Designing a minibinder against a Planctomycetaceae DUF1580 protein

The target is a DUF1580 domain-containing protein from a Planctomycetaceae bacterium.

Target sequence: MSIANAETKDLIPLNQAIRTEIPGEPSASTTWRWITRGLAPADDSEPRIRLAVVFVGRQCFTTRSAIREFMERATQARLARMARTQQRSTDVTDAELTAAGLRKPR

Starting binder sequence: MREYIEEVRRIVNEHPYFEDMKREFARYIERVQGRLSEADVELLFQHFMQFSDEAGEEAARRAQ

This is the structural model for those sequences.
Amino acid sequence: MSIANAETKDLIPLNQAIRTEIPGEPSASTTWRWITRGLAPADDSEPRIRLAVVFVGRQCFTTRSAIREFMERATQARLARMARTQQRSTDVTDAELTAAGLRKPR
Amino acid sequence: MREYIEEVRRIVNEHPYFEDMKREFARYIERVQGRLSEADVELLFQHFMQFSDEAGEEAARRAQ
Repeated sequence: MSIANAETKDLIPLNQAIRTEIPGEPSASTTWRWITRGLAPADDSEPRIRLAVVFVGRQCFTTRSAIREFMERATQARLARMARTQQRSTDVTDAELTAAGLRKPR
Repeated sequence: MREYIEEVRRIVNEHPYFEDMKREFARYIERVQGRLSEADVELLFQHFMQFSDEAGEEAARRAQ
């Protein structure tokens, strides 16, 4: 959250930073989503995960540290959501067995 | 397609601040995306990002 404290020398134009600091070369529309809507959080009660940027005139800047923090948070949130989905799939399987009379309710 | 790209250029040039042009670009995309392929919409995003950088760099050069 501290991109507002970044010194001018740490600011990189967003398009440049995306090309040089992020593997996989995300598309322009993906980059747009990262700075606007953001990505799903670990828990829907938390704020969405956005790439921190600073607007200076007509340009948008970020920092290497903002990118690393964004990627780390996005990865952790994705892993948490995947684990929850896997758990729900297991619960549905138990419910299916109970409904078929093959397992005690609860 | 030229007409759509020129409108993106106009949006960037009419707004001296990224926050304002971002808002207007989002509204424009919402209006036109249903008439364009996904690839063409992606081109509009590419041009938006490029035009904003170019305009900002030009403004910085004039201030020197």

All the structures and outcomes described here come from computation, and none has been measured in an experiment.

The first variant combines F18V, F45Y and A55F. In the starting design, our initial template, binder Phe18 lies against target Phe55, Arg58, Gln59 and Cys60 and forms a main-chain hydrogen bond with Gly57. Binder Phe45 covers target Ala28, Ser29 and Trp32, while Ala55 just grazes Arg58. The variant is far inferior by the score and has no reliable binding pose. Valine probably leaves much of the ring's space empty, but any of the three replacements could be responsible.

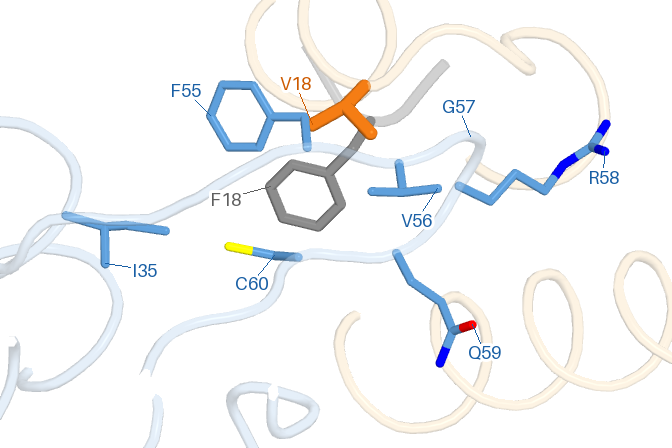
F18V laid onto the template's pose, with the old side chain gray, the new one orange, and target residues including Phe55, Arg58 and Cys60 blue. The close-ups each come from a single predicted structure, whose polar contacts are dashed; the text counts only contacts that most of the models share.

Next come P16D, Y17T and A26V. The binder's loop residues Pro16 and Tyr17 brush target Gly57, with Pro16 also near Arg58, and Ala26 in helix 2 only skims Trp32. Predicted binding is worse, so the template stays. Asp16 gains a salt bridge with target Arg58 and Val26 packs against Trp32, but Thr17 remains peripheral and the backbone of binder Val12 loses its hydrogen bond to Arg58. The new contacts may come at the cost of disturbing how that arginine is held.

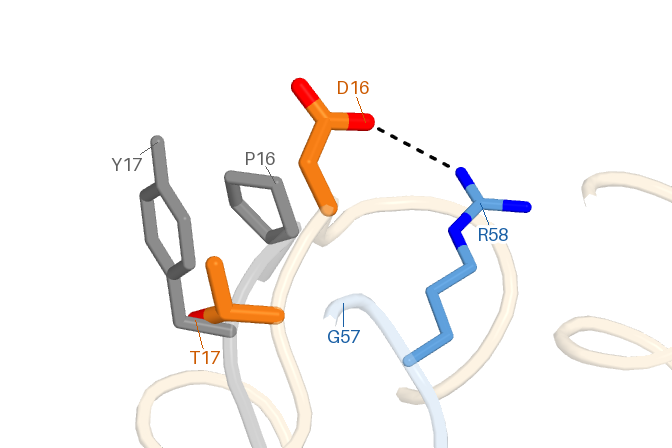
P16D and Y17T with target Gly57 and Arg58.

F45H alone changes the helix 3 ring that rests on target Ala28, Ser29 and Trp32. It is predicted to be very harmful, and the binder can no longer be placed with confidence. Histidine is also aromatic but is smaller and more polar, which suggests that this patch needs a full-sized hydrophobic ring.

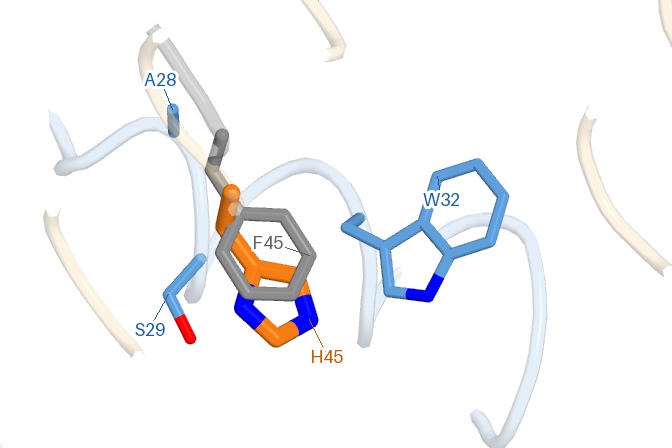
F45H with target Ala28, Ser29 and Trp32.

Another variant pairs F45L, at that same patch, with E19N, in helix 2 where binder Glu19 leans on target Phe55. The pair is predicted to destabilize the complex severely, leaving no dependable pose. Leucine is hydrophobic but lacks a flat face to offer Trp32, and asparagine has less reach than glutamate. Either could matter.

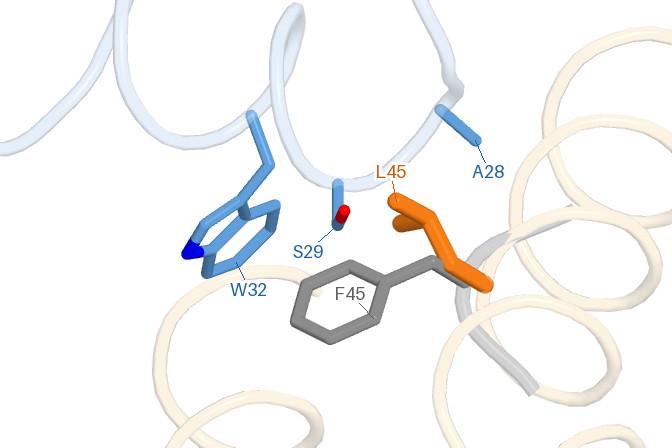
F45L laid onto the template's pose, with target Ala28, Ser29 and Trp32.

M49F replaces a helix 3 methionine that packs against target Leu14 and hydrogen-bonds through its backbone to target Asn15. This variant is predicted to bind far better and becomes the template. Phe49 gives up those interactions but packs against target Asn15, Ala28, Thr31, Trp32 and Ile35. A broad, rigid ring probably fills the space along this target helix more completely than a thin, flexible methionine.

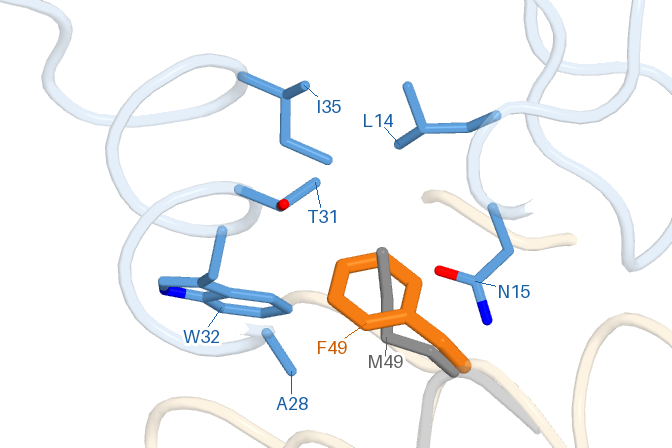
M49F with target Leu14, Asn15, Ala28, Thr31, Trp32 and Ile35.

On this template, E42M is tried together with F45L. Binder Glu42 hydrogen-bonds to the backbone of target Ala28 and Ser29 and to the serine side chain, and Phe45 packs alongside it, reaching Trp32. The result is much inferior by the score, with no trustworthy pose. Those target residues begin a helix, where exposed backbone amides typically welcome a carboxylate. Methionine cannot play that role, though the missing ring at 45 may be equally to blame.

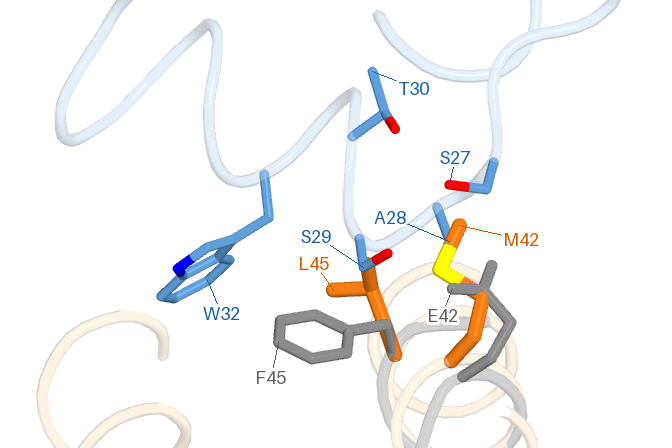
E42M and F45L laid onto the template's pose, with target Ala28, Ser29 and Trp32 among the residues drawn.

The following variant carries N13Y, E19A and M21N. Binder Asn13 makes a backbone hydrogen bond to target Arg58, Met21 packs against the same arginine, and Glu19 touches Phe55. Together the replacements are predicted to be highly harmful, and the docking becomes uncertain. Shortening residues 19 and 21 plausibly removes packing, while a tyrosine at 13 might crowd Arg58.

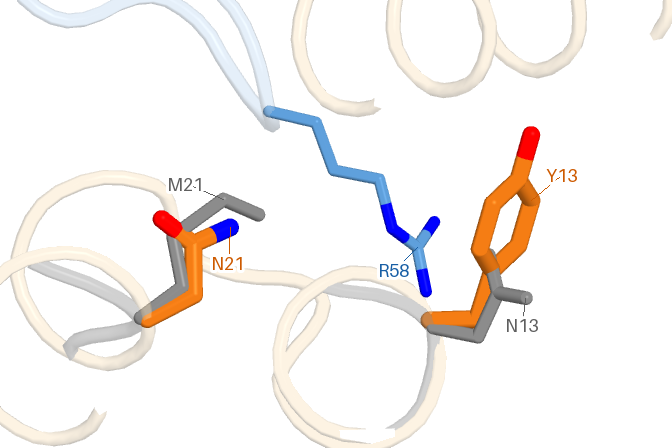
N13Y and M21N laid onto the template's pose, with target Arg58.

V12E, E42Q and A55W touch both ends of the site. Binder Val12 offers its backbone to target Arg58, Ala55 sits at the edge of that arginine, and Glu42 bonds to Ala28 and Ser29. The variant is predicted to bind much worse and yields no convincing complex. Glutamine keeps the size of Glu42 without its charge, which could weaken the helix cap, but the new charge at 12 and the bulk at 55 are also suspects.

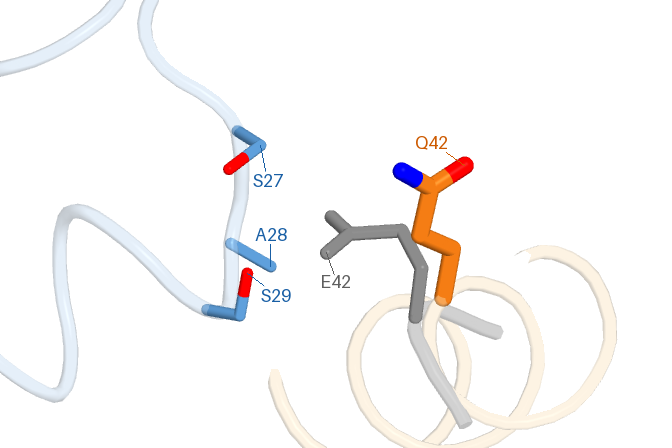
E42Q laid onto the template's pose, with target Ser27, Ala28 and Ser29.

Next are F18Y, F48Y and D53V. In this template, binder Phe18 packs against target Ile35, Phe55 and Arg58 through Cys60, and Phe48 against Trp32, while Asp53 has only glancing contact with Asn15 and Gln59. By the score the variant is far inferior, and its pose is unreliable. A hydroxyl can be costly if buried without a partner, and valine is a poor helix former, but this combination cannot tell us which change matters.

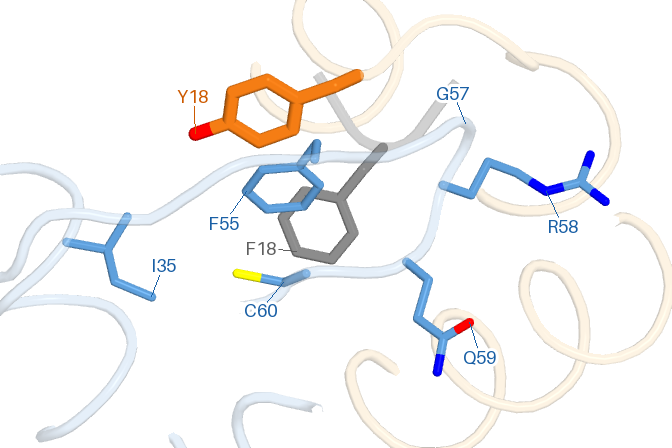
F18Y with target Ile35, Phe55 and Gly57 through Cys60.

F48Y appears again, now with E19Q and E57K. Binder Phe48 and Glu19 rest on target Trp32 and Phe55 respectively, and Glu57 is only marginally in contact with Gln59. Strong destabilization of the complex is predicted, again without a well-defined pose. The recurring Tyr48 draws suspicion, although the other two replacements also make the binder more positive near a site that contains Arg58.

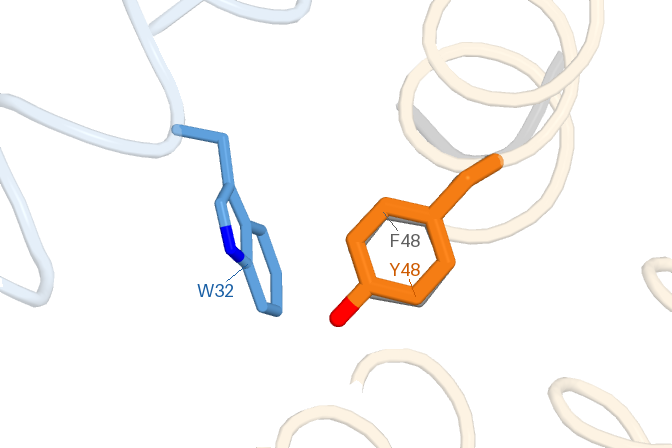
F48Y with target Trp32.

A55F by itself enlarges the helix 3 alanine that grazes target Arg58. It is predicted to be very harmful. The new ring does pack against Arg58, and binder Ser52 gains a hydrogen bond to the arginine's backbone, but binder Phe18 loses contact with target Gln59. Bulk here may push the target loop out of its preferred fit, which would also be consistent with the earlier variants carrying large rings at 55.

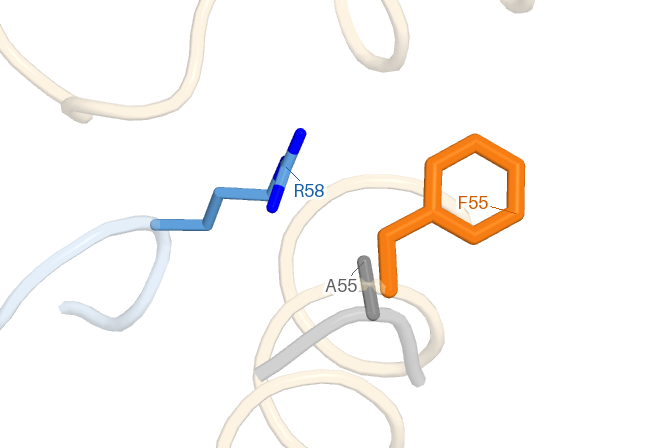
A55F with target Arg58.

F25Y adds a hydroxyl to the helix 2 ring that packs against target Trp32. Predicted binding is far worse, and no pose can be assigned with confidence. Since nothing else changes, the likely explanation is a snug, nonpolar environment that accommodates phenylalanine but has neither room nor a partner for the extra oxygen.

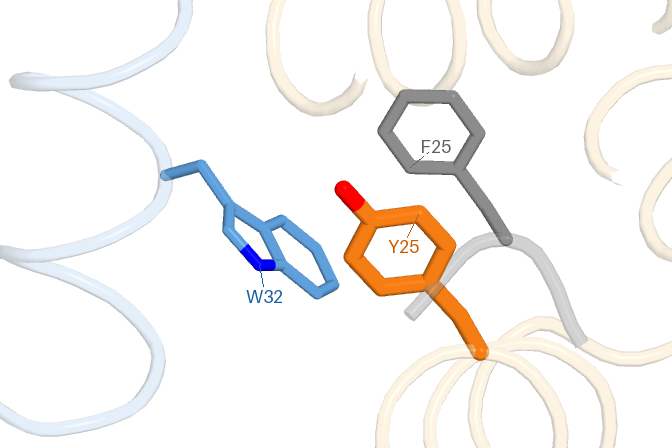
F25Y with target Trp32.

The same position is revisited in V12W, F25L and D53S. Binder Phe25 contacts target Trp32, the backbone of Val12 bonds to Arg58, and Asp53 lies loosely by Asn15 and Gln59. This set is markedly inferior by the score and gives no credible pose. A need for phenylalanine's particular shape at 25 would account for both leucine and tyrosine, though here the other replacements may contribute.

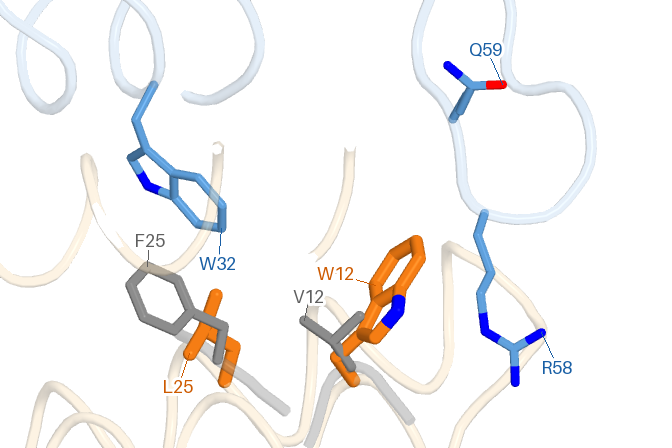
V12W and F25L laid onto the template's pose, with target Trp32, Arg58 and Gln59.

F45L and F48Y together alter two helix 3 rings that meet target Trp32, with Phe45 also covering Ala28 and Ser29. The pair is predicted to destabilize the complex greatly, and the binder's placement is again uncertain. Neither replacement is tested alone, but every variant containing either one fares badly, suggesting that the aromatic cluster around Trp32 is sensitive to shape and polarity.

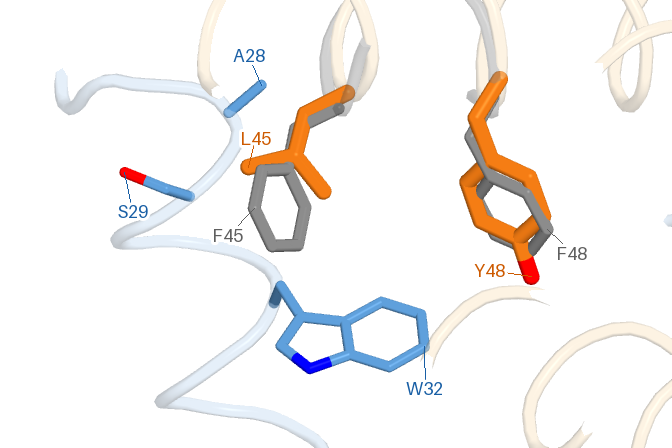
F45L and F48Y laid onto the template's pose, with target Ala28, Ser29 and Trp32.

Then come K22M and D53E. Binder Lys22 in helix 2 lies against target Trp32, and Asp53 scarcely reaches Asn15 and Gln59. The variant is predicted to bind better, and both replacements pass into the template. Met22 packs against target Trp32, Ile35 and Phe55, while Glu53 packs against and hydrogen-bonds to Asn15 and forms a salt bridge with Arg19. Elsewhere, binder Tyr17 settles onto target Gly57, and Phe49 gains a backbone hydrogen bond to Asn15 while losing contact with Ile35. Methionine probably suits the hydrophobic patch better than a charged lysine, and glutamate's extra methylene brings its charge within reach of partners. Their separate shares of the gain are unknown.

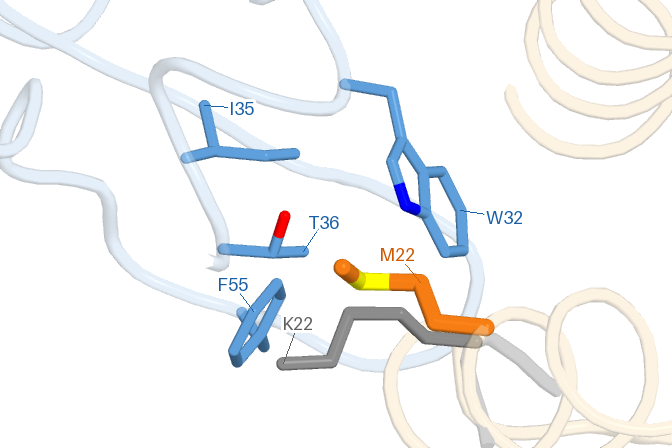
K22M with target Trp32, Ile35, Thr36 and Phe55.

H15N, P16E and F18Y all fall in or just after the binder's first loop. His15 and Pro16 hydrogen-bond through their backbones to target Arg58, and Phe18 packs against Phe55 and Arg58 through Cys60 while bonding to the Gly57 backbone. This variant is superior by the score and takes over as the template. Binder Asn15 and Tyr18 keep their predecessors' interactions, whereas Glu16 loses the hydrogen bond and only brushes Gly57 and Arg58, so the contacts do not explain the gain. Tyrosine is evidently acceptable at 18 in this setting, which shifts suspicion for the earlier F18Y variant toward F48Y or D53V.

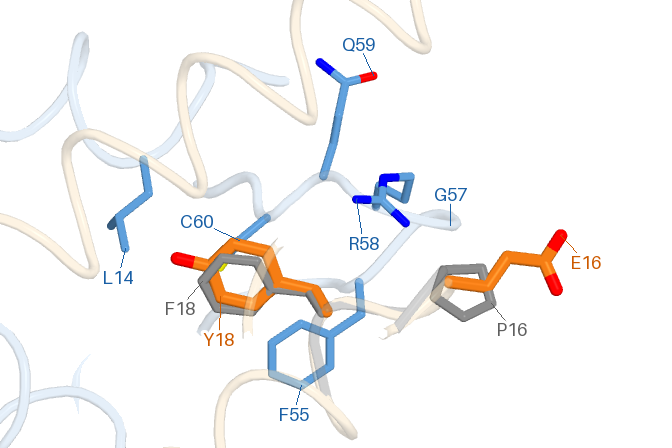
F18Y and P16E with target Leu14, Phe55 and Gly57 through Cys60.

F49Y and E53I change neighbors on helix 3. Binder Phe49 packs against target Ala28, Thr31 and Trp32 and bonds through its backbone to Asn15, while Glu53 engages Asn15 and Arg19. Together they are predicted to be harmful and are not kept. Tyr49 hydrogen-bonds to the Trp32 backbone but no longer packs against that residue or bonds to Asn15, and Ile53 retains only packing against Asn15. Binder Met22 also loses target Ile35, and Gln46 loses Ala28. The new hydrogen bond apparently cannot repay the lost packing and salt bridge.

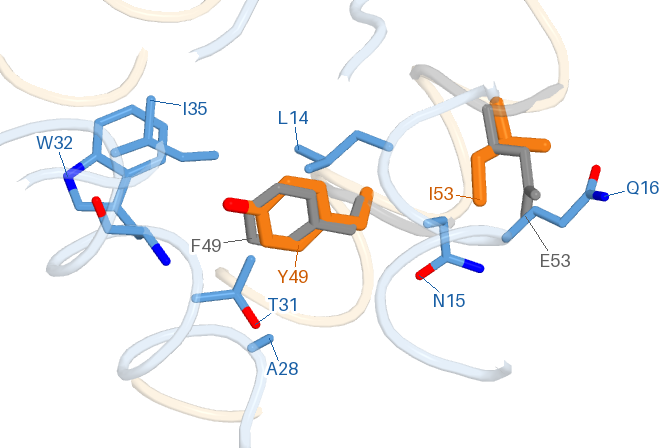
F49Y and E53I with target residues including Asn15, Ala28, Thr31, Trp32 and Ile35.

Q50E puts a charge on a helix 3 position that makes only fleeting contact with target Asn15. It is predicted to be harmless but no real help, and the template is retained. Glu50 is just as peripheral as the glutamine, so its charge probably faces solvent.

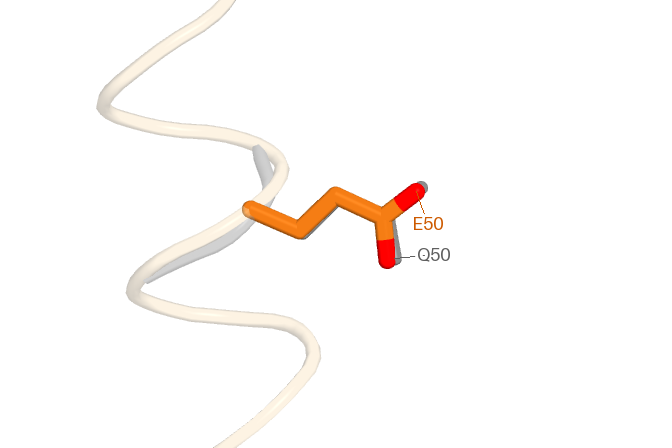
Q50E, with no target residue close enough to be drawn.

The best design of the run therefore carries H15N, P16E, F18Y, K22M, M49F and D53E. It is far superior to the starting design by the score, and its interface is predicted with confidence.

Final binder sequence: MREYIEEVRRIVNENEYYEDMMREFARYIERVQGRLSEADVELLFQHFFQFSEEAGEEAARRAQ

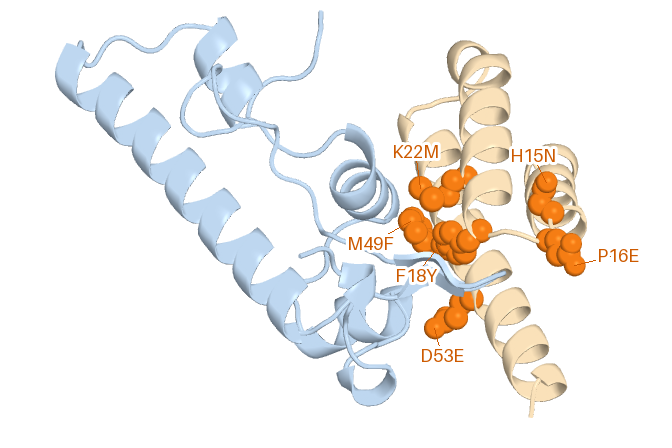
The whole final complex, with the target pale blue, the binder pale orange and the side chains that differ from the start as orange spheres.

For this target, the predictions favor a close-fitting hydrophobic cluster around Trp32, built from binder phenylalanines at 25, 45, 48 and 49. Single replacements support this directly at 25, 45 and 49, while the case for 48 rests on combinations. Methionine at 22 extends the cluster to target Ile35 and Phe55. On the target's Phe55 to Cys60 stretch, the favored arrangement is an aromatic ring at binder position 18, either phenylalanine or tyrosine, with Glu19 against Phe55, Met21 against Arg58, and the backbone at 12 and 15 hydrogen-bonding to that arginine.

At the margins, the predictions favor glutamate at binder position 42 to cap the target helix at Ala28 and Ser29, and glutamate at 53 to reach Asn15 and Arg19, although neither is tested in isolation. Position 50 accepts either glutamine or glutamate. They argue against adding polar groups to the rings around Trp32, exchanging those rings for leucine, or placing a bulky residue at binder position 55. A new salt bridge or hydrogen bond is no guarantee of better predicted binding when it comes with the loss of contacts already in place.